# Designing a minibinder against an Enterococcus nucleotidase

The target was a nucleotidase from Enterococcus, possibly a single domain of it: MEIIAIDIDGTLTGNELECQLYSKWLGRKIKPSELTDYDVTKVLGMTKEFEKLKWLENAFYFYKNVEIDEIATKKIMEIASGYDHVIIMTKRFGWSSTVTSEWLDTHNIRYDKLVCTNEYSKMLFLDAYGITGIVEDNPYLTREIKNCRKGIKTYLVERPYNSVDDCDVYIKGSF

The starting design was a 63-residue minibinder: MKMQEAIRERGGKKIEVIAVTGTEEEIAAKEADLKRKGKSPLYTALTILMLIIDRILSANLPQ

The predicted pose of the binder on its target:
Amino acid sequence: MEIIAIDIDGTLTGNELECQLYSKWLGRKIKPSELTDYDVTKVLGMTKEFEKLKWLENAFYFYKNVEIDEIATKKIMEIASGYDHVIIMTKRFGWSSTVTSEWLDTHNIRYDKLVCTNEYSKMLFLDAYGITGIVEDNPYLTREIKNCRKGIKTYLVERPYNSVDDCDVYIKGSF
Amino acid sequence: MKMQEAIRERGGKKIEVIAVTGTEEEIAAKEADLKRKGKSPLYTALTILMLIIDRILSANLPQ
Repeated sequence: MEIIAIDIDGTLTGNELECQLYSKWLGRKIKPSELTDYDVTKVLGMTKEFEKLKWLENAFYFYKNVEIDEIATKKIMEIASGYDHVIIMTKRFGWSSTVTSEWLDTHNIRYDKLVCTNEYSKMLFLDAYGITGIVEDNPYLTREIKNCRKGIKTYLVERPYNSVDDCDVYIKGSF
Repeated sequence: MKMQEAIRERGGKKIEVIAVTGTEEEIAAKEADLKRKGKSPLYTALTILMLIIDRILSANLPQ
């Protein structure tokens, strides 16, 4: 049985709304190309406390309104068609499950299960759900999986903060 | 970890939705972990508050 886990933010979504929010918070224009570290506090001049507070304030708005990455999503759905089961696995807050499932429905994403991990590491769920493939934008997670879970095929959507060296399969995105 | 499950229907297909919540013990352990890792008191307080709020809201979300 082949089971694929698919991330939402930065994977099925682009970086446009994210950067609009960063631009508003920092008072200057932030472009997606400036996001050269997955941890944006290393490149954008904000503290981790500021970032956390701003995301707490804006999470619902973002989850409801974030744009789909059509290029990445088309390829991801093609990849997922080769798997027996599709799990959307996101670190989004647990309370977000309704707005998140509505977003997935609006964008016609095909899936069998949605797991909102509430910021818990996805590593905790890989064995429990029998994951055999994972689609991400997070290079730290795919590196960890390559080191510790060699039976899981890693797919990474190309973003300014990751590289082809961080995964088994590199997917073109729309940024 | 606790998990809330719900079934959502779309196009005649049932989709399982799982929201992970932290127990009180897990939230306390997270607080201790953040302090051990040298995170600031403000960062720690915001993280713990978020987890408490999420536990309350997730327990009461309609399915």

All structures here were predicted, and the binding outcomes were computed from them rather than measured.

1. The model suggested that tryptophan in place of Ala19, with asparagine in place of Leu51, left the binder's affinity lower than at the start. Ala19, on the binder's second strand, had rested against target Gly94, while Leu51, on its second helix, had grazed target Asn118. The variant could not be placed reliably on the target, so neither edit could be singled out. The starting design remained the running best.

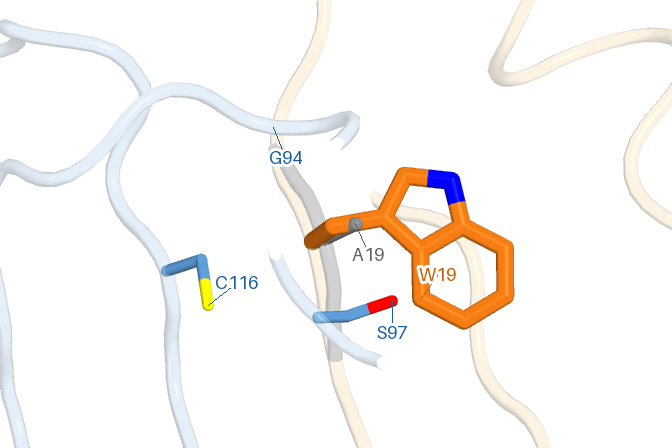
Tryptophan in place of Ala19 near target Gly94, Ser97 and Cys116, with the old side chain gray, the new one orange and target residues blue. Here and below, any dashes link polar atoms that lie close in one sampled model; the description keeps to bonds found in a majority of the models.

2. The computed verdict on lysine in place of Glu9 and tryptophan in place of Ala19 was reduced binding. Glu9, on the binder's first strand, had made no lasting contact with the target, and again no dependable pose emerged. Suspicion fell on the tryptophan common to both variants, but it had not been tested alone. Neither edit was kept.

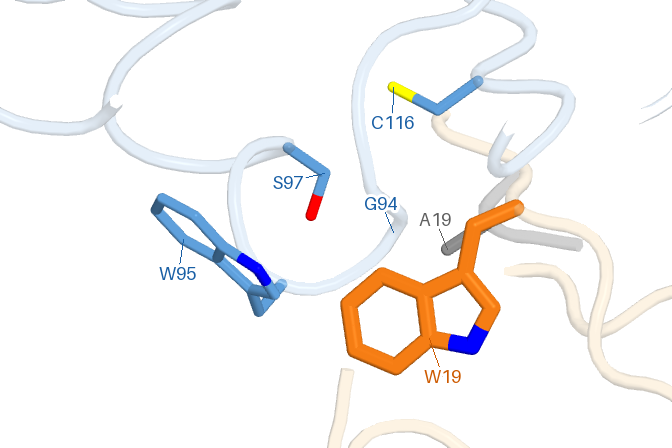
Tryptophan in place of Ala19, with target Gly94, Trp95, Ser97 and Cys116.

3. With lysine in place of Arg8 and glutamine in place of Tyr43, the predicted grip was about as tight as before. On the first strand, Arg8 had only brushed target Ser101, whereas lysine hydrogen-bonded to it and formed a salt bridge with target Asp105. On the second helix, glutamine preserved the tyrosine's packing against target Lys48, Glu49 and Lys52. Losses elsewhere, including binder Leu46 against target Lys52, may have offset the new polar contacts. The running best stayed as it was.

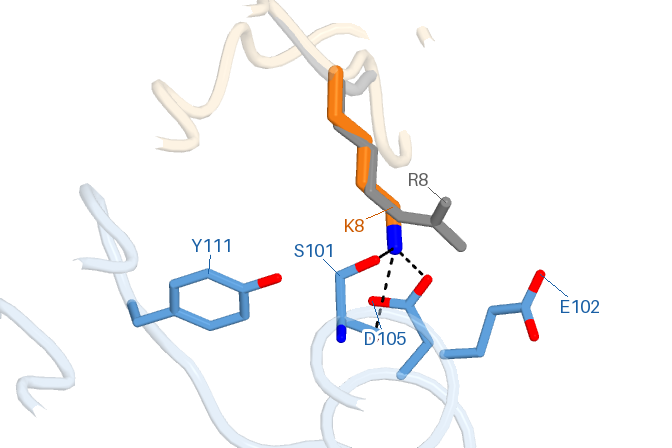
Lysine in place of Arg8, with target Ser101, Glu102, Asp105 and Tyr111.

4. Relative to the running best, histidine in place of Leu42 and threonine in place of Asp54 made a poorer predicted binder. Both sites lay on the second helix. Leu42 had leaned on target Glu49, while Asp54 had hydrogen-bonded to target Asn118 and the backbone of Gly94 and Trp95. A carboxylate accepts such bonds well, and neutral, branched threonine may have been a poor substitute. With no trustworthy pose, the cause stayed uncertain, and both edits were dropped.

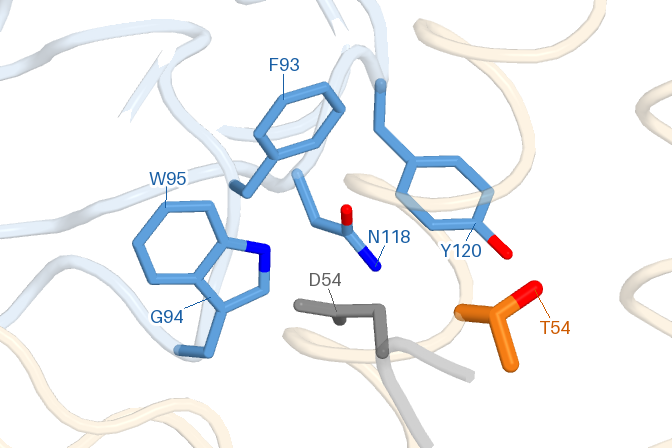
Threonine in place of Asp54, laid onto the earlier design's pose near target Gly94, Trp95 and Asn118.

5. Taken together, phenylalanine in place of Arg8 and lysine in place of Met50 appeared to disfavor binding in the model. Met50, on the second helix, had nestled against target Leu56, Phe93 and Glu119, a partly hydrophobic patch where burying a charge could be costly. Phenylalanine, meanwhile, removed a positive charge near target Asp105. Either might have mattered, but the model found no convincing placement, and the pair was discarded.

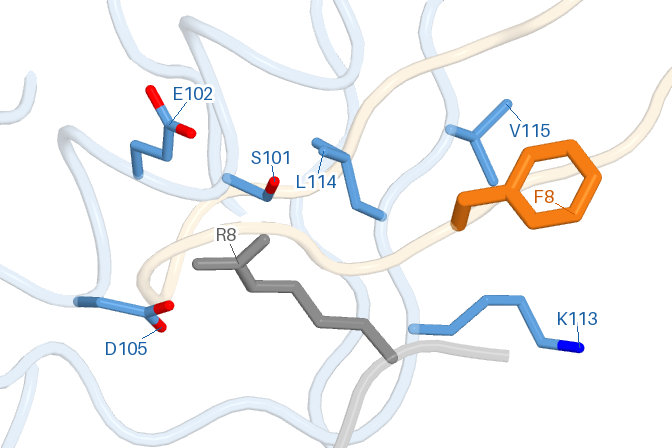
Phenylalanine in place of Arg8, laid onto the earlier design's pose near target Ser101, Glu102 and Asp105.

6. The model suggested that methionine in place of Gly22 and asparagine in place of Leu51 left affinity much higher than before. The loop glycine had scarcely reached target Tyr120, whereas methionine laid a flexible, nonpolar side chain against it. Asparagine turned a glancing contact with target Asn118 into a hydrogen bond, and binder Glu26 gained a hydrogen bond to target Tyr120. Both edits plausibly helped, despite some packing lost elsewhere. This variant became the running best.

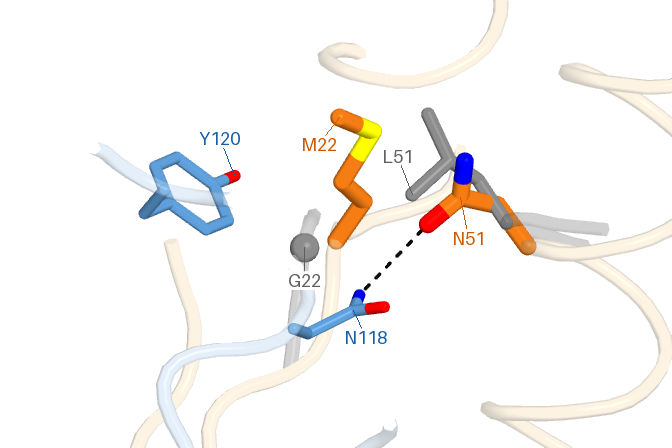
Methionine in place of Gly22 and asparagine in place of Leu51, with target Asn118 and Tyr120.

7. The predicted verdict on isoleucine in place of Val17 and methionine in place of Ser40 was weaker binding. On the second strand, isoleucine met target Leu114 as valine had. The loop serine's hydrogen bond to target Glu49 vanished with its hydroxyl, and methionine found no stable partner. Binder Asn51 also lost its bond to target Asn118. These polar losses offered the likeliest explanation, and the edits were set aside.

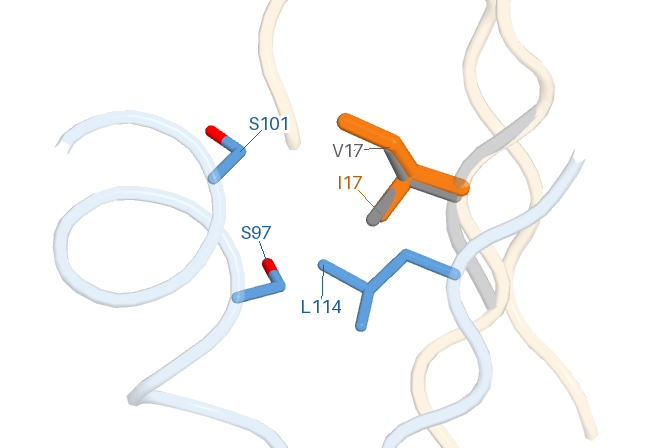
Isoleucine in place of Val17, with target Ser97, Ser101 and Leu114.

8. With arginine in place of Lys14 and isoleucine in place of Glu16, the modelled grip was far looser. On the second strand, Lys14 had only skimmed target Asp112, but Glu16 had made backbone hydrogen bonds with target Asp112 and Leu114 and a salt bridge with Lys113. Isoleucine could not supply that charge, which made it the likelier culprit, although there was no reliable pose to inspect. Neither edit went forward.

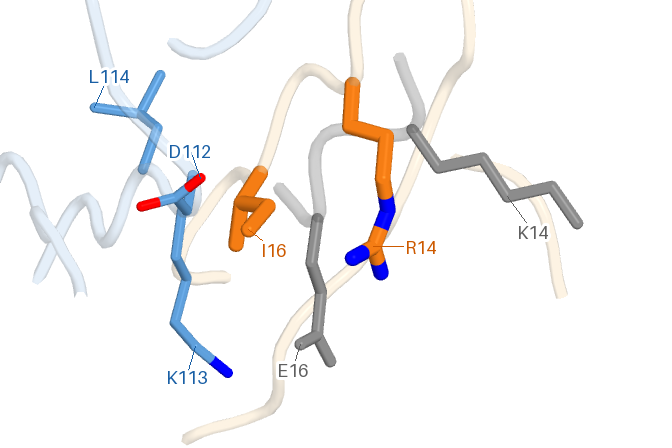
Isoleucine in place of Glu16 and arginine in place of Lys14, laid onto the earlier design's pose near target Asp112, Lys113 and Leu114.

9. Relative to the running best, glutamine in place of Thr47 and tyrosine in place of Asp54 gave a poorer binder in the prediction. Position 47, on the second helix, traded a faint contact with target Lys52 for faint ones with Leu56 and Glu119. Tyrosine still lay against target Gly94 and Trp95 but lost the aspartate's hydrogen bonds to them and to Asn118, suggesting that bulk could not replace polar anchoring. Packing also changed along the helix. The variant was not retained.

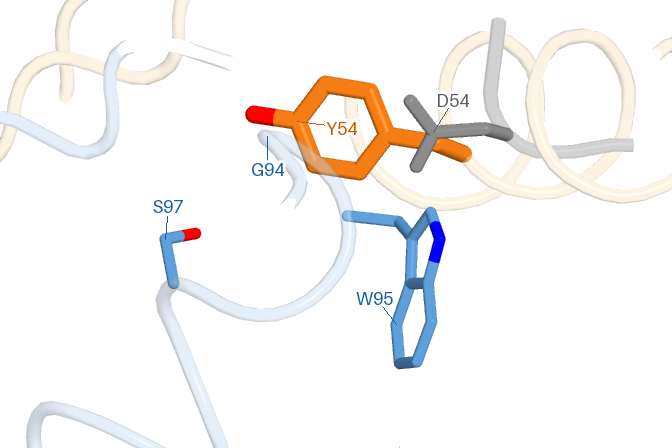
Tyrosine in place of Asp54 near target Gly94, Trp95 and Ser97, with the old binder laid onto the new pose.

10. As a pair, isoleucine in place of Glu16 and isoleucine in place of Leu57 appeared to disfavor predicted binding strongly. Leu57, on the second helix, had sat against target Trp95, and its β-branched replacement might have fitted less well. No credible pose was obtained, but another large decline with isoleucine at position 16 pointed toward the missing salt bridge to target Lys113. Both edits were dropped.

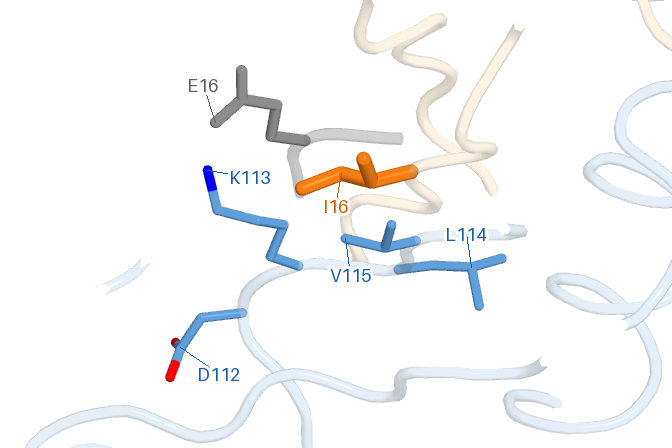
Isoleucine in place of Glu16, laid onto the earlier design's pose beside target Asp112 through Val115.

11. The model suggested that methionine in place of Ile18, tryptophan in place of Met22, glutamine in place of Tyr43 and valine in place of Asp54 left affinity far lower. Ile18 had paired its backbone with target Leu114 and Cys116 and rested its side chain on Val115. The edits removed this strand-favoring residue, added bulk beside target Tyr120, took a ring from the second helix and eliminated the carboxylate at position 54. The pose was too uncertain to apportion blame, and none was kept.

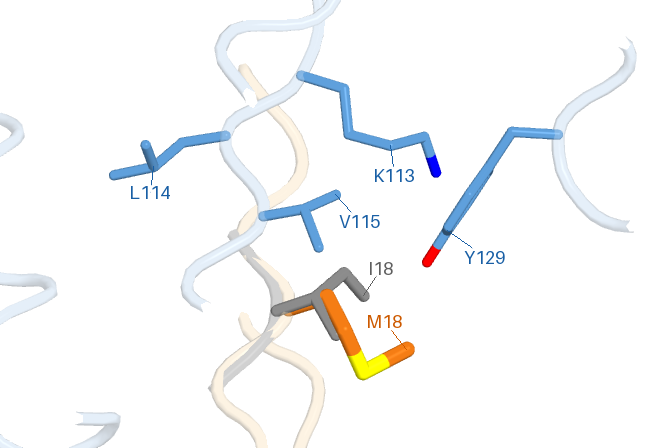
Methionine in place of Ile18, with target Lys113, Leu114, Val115 and Tyr129.

12. The computed verdict on phenylalanine in place of Tyr43 and glutamate in place of Leu57 was essentially unchanged binding. Phenylalanine stayed against target Glu49 and Lys52 and exchanged Lys48 for Leu53, so the tyrosine hydroxyl seemed dispensable. Glutamate retained little of the leucine's contact with target Trp95. Either that contact mattered little or the edits offset each other. The running best stood.

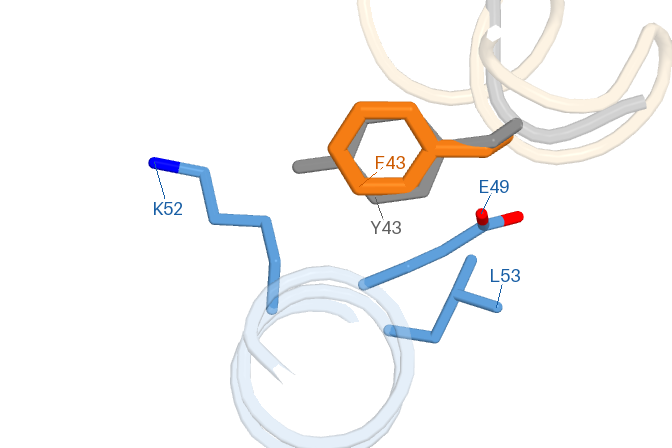
Phenylalanine in place of Tyr43 near target Glu49, Lys52 and Leu53, with the old binder laid onto the new pose.

13. With lysine in place of Glu5 and glutamine in place of Ala29, the predicted grip was tighter. Neither position, on the first strand and first helix respectively, engaged the target steadily before or after, so their own contacts did not explain the gain. The effect may have been indirect: binder Lys30 formed a salt bridge with target Glu119, binder Met22 reached the same residue, and binder Ile18 regained contact with target Tyr129. Both edits joined the running best.

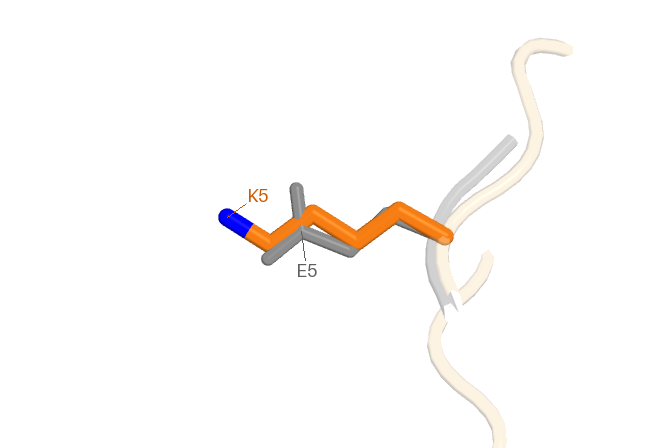
Lysine in place of Glu5, with no target residue close enough to be drawn.

14. Relative to the running best, tryptophan in place of Ala19, lysine in place of Ala28, and glutamine in place of both Arg55 and Asn60 made a better predicted binder. Only the tryptophan made steady contact, covering target Ser97 as well as Gly94. Elsewhere, binder Arg8 gained a hydrogen bond to target Ser101, and the backbone of binder Val20 gained one to target Asn118. The broad ring may have helped, although the helix edits could not be discounted. Its presence in variants 1 and 2 suggested that its value depended on the surrounding sequence. All four edits were carried forward.

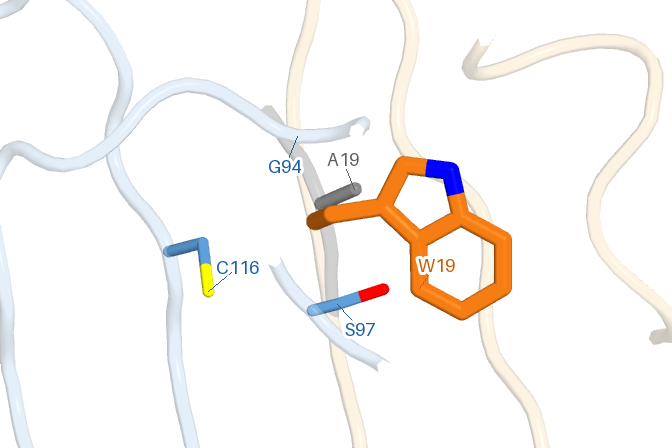
Tryptophan in place of Ala19, with target Gly94, Ser97 and Cys116.

15. Taken together, glutamate in place of Gln29 and arginine in place of Lys30 appeared to disfavor binding sharply in the model. Position 29 still had no steady partner on the target. Arginine, despite conserving the charge, lost the lysine's salt bridge to target Glu119, perhaps because of its different geometry or the new acid next door. The pose also shifted, and binder Met1 came away from target Tyr120 and Phe125. The edits were rejected.

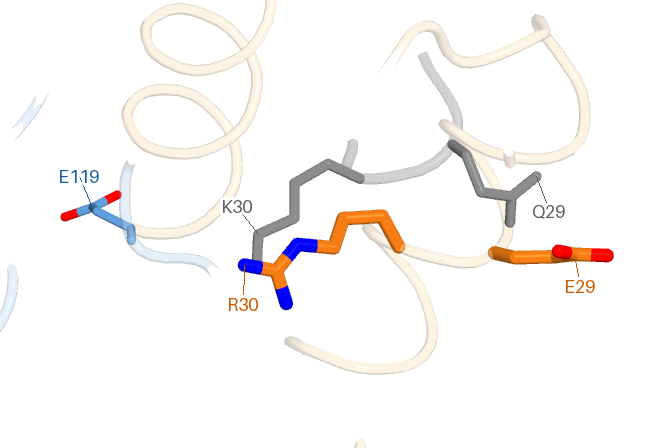
Arginine in place of Lys30 and glutamate in place of Gln29, with target Glu119.

16. The model suggested that glutamine in place of Glu16, tyrosine in place of Ile18, and threonine in place of both Val20 and Leu42 left affinity much lower. Glutamine lost the salt bridge to target Lys113 and the backbone bond to Asp112, and tyrosine gave up contact with target Tyr129. Binder Thr20 gained a hydrogen bond to the backbone of target Thr117 but brought a polar group beside Tyr120 and Phe125, while binder Thr42 still met target Glu49. Salt bridges from binder Arg8 and Lys30 also disappeared. Losing the charge at position 16 fitted the earlier declines, though it was never isolated. The running best was unchanged.

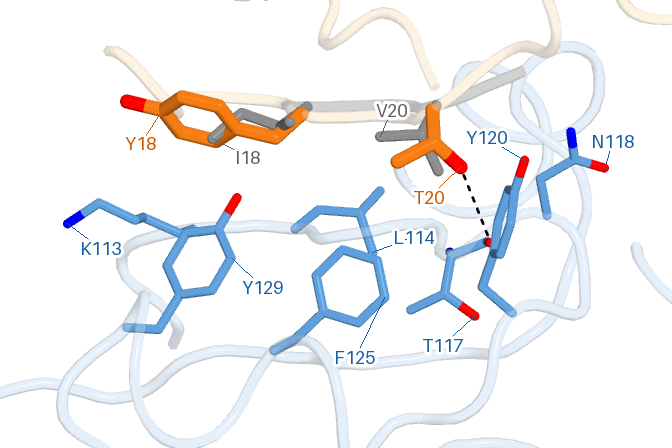
Threonine in place of Val20 and tyrosine in place of Ile18, with target Lys113, Thr117, Tyr120, Phe125 and Tyr129.

The best design overall was variant 14, which included the edits of variants 6 and 13. Its interface was modelled with confidence, and it was predicted to bind far better than the start.

Its sequence was: MKMQKAIRERGGKKIEVIWVTMTEEEIKQKEADLKRKGKSPLYTALTILMNIIDQILSAQLPQ

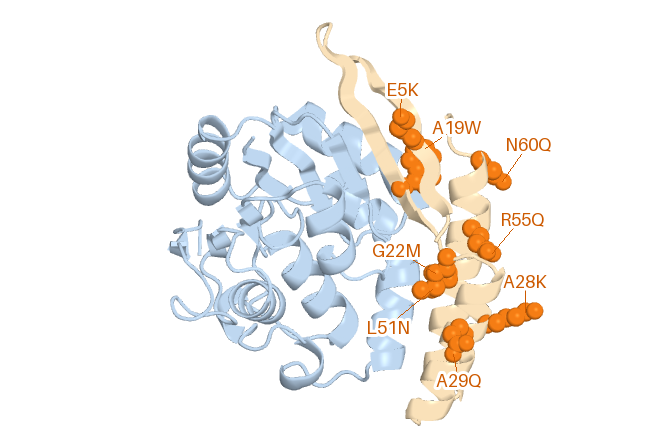
The final complex, with the target pale blue, the binder pale orange and the side chains that differ from the start as orange spheres.

The predictions favored a binder whose second strand paired, backbone to backbone, with target Asp112 through Cys116. Along that strand they favored glutamate at position 16, facing target Lys113, and nonpolar, β-branched residues at 18 and 20, against target Val115, Tyr129, Tyr120 and Phe125. Tryptophan at 19 suited target Gly94 and Ser97, though only in the later sequence. Around the adjoining target loop, Asn118 through Tyr120, the preferred binder offered methionine at 22, glutamate at 26, lysine at 30 and asparagine at 51, the last bonded to target Glu119 in the final model.

On the binder's second helix, the predictions favored aspartate at 54 for hydrogen bonds to target Gly94, Trp95 and Asn118, and nonpolar methionine at 50 against target Leu56 and Phe93. Serine at 40, in the preceding loop, supplied a hydroxyl for target Glu49, while binder positions 43 and 57 seemed more tolerant. Because edits always came in groups, each preference remained an inference. The changes the predictions argued against were removing the acid at 16 or 54, putting a charge at 50, and giving up the polar contacts at 30 and 40.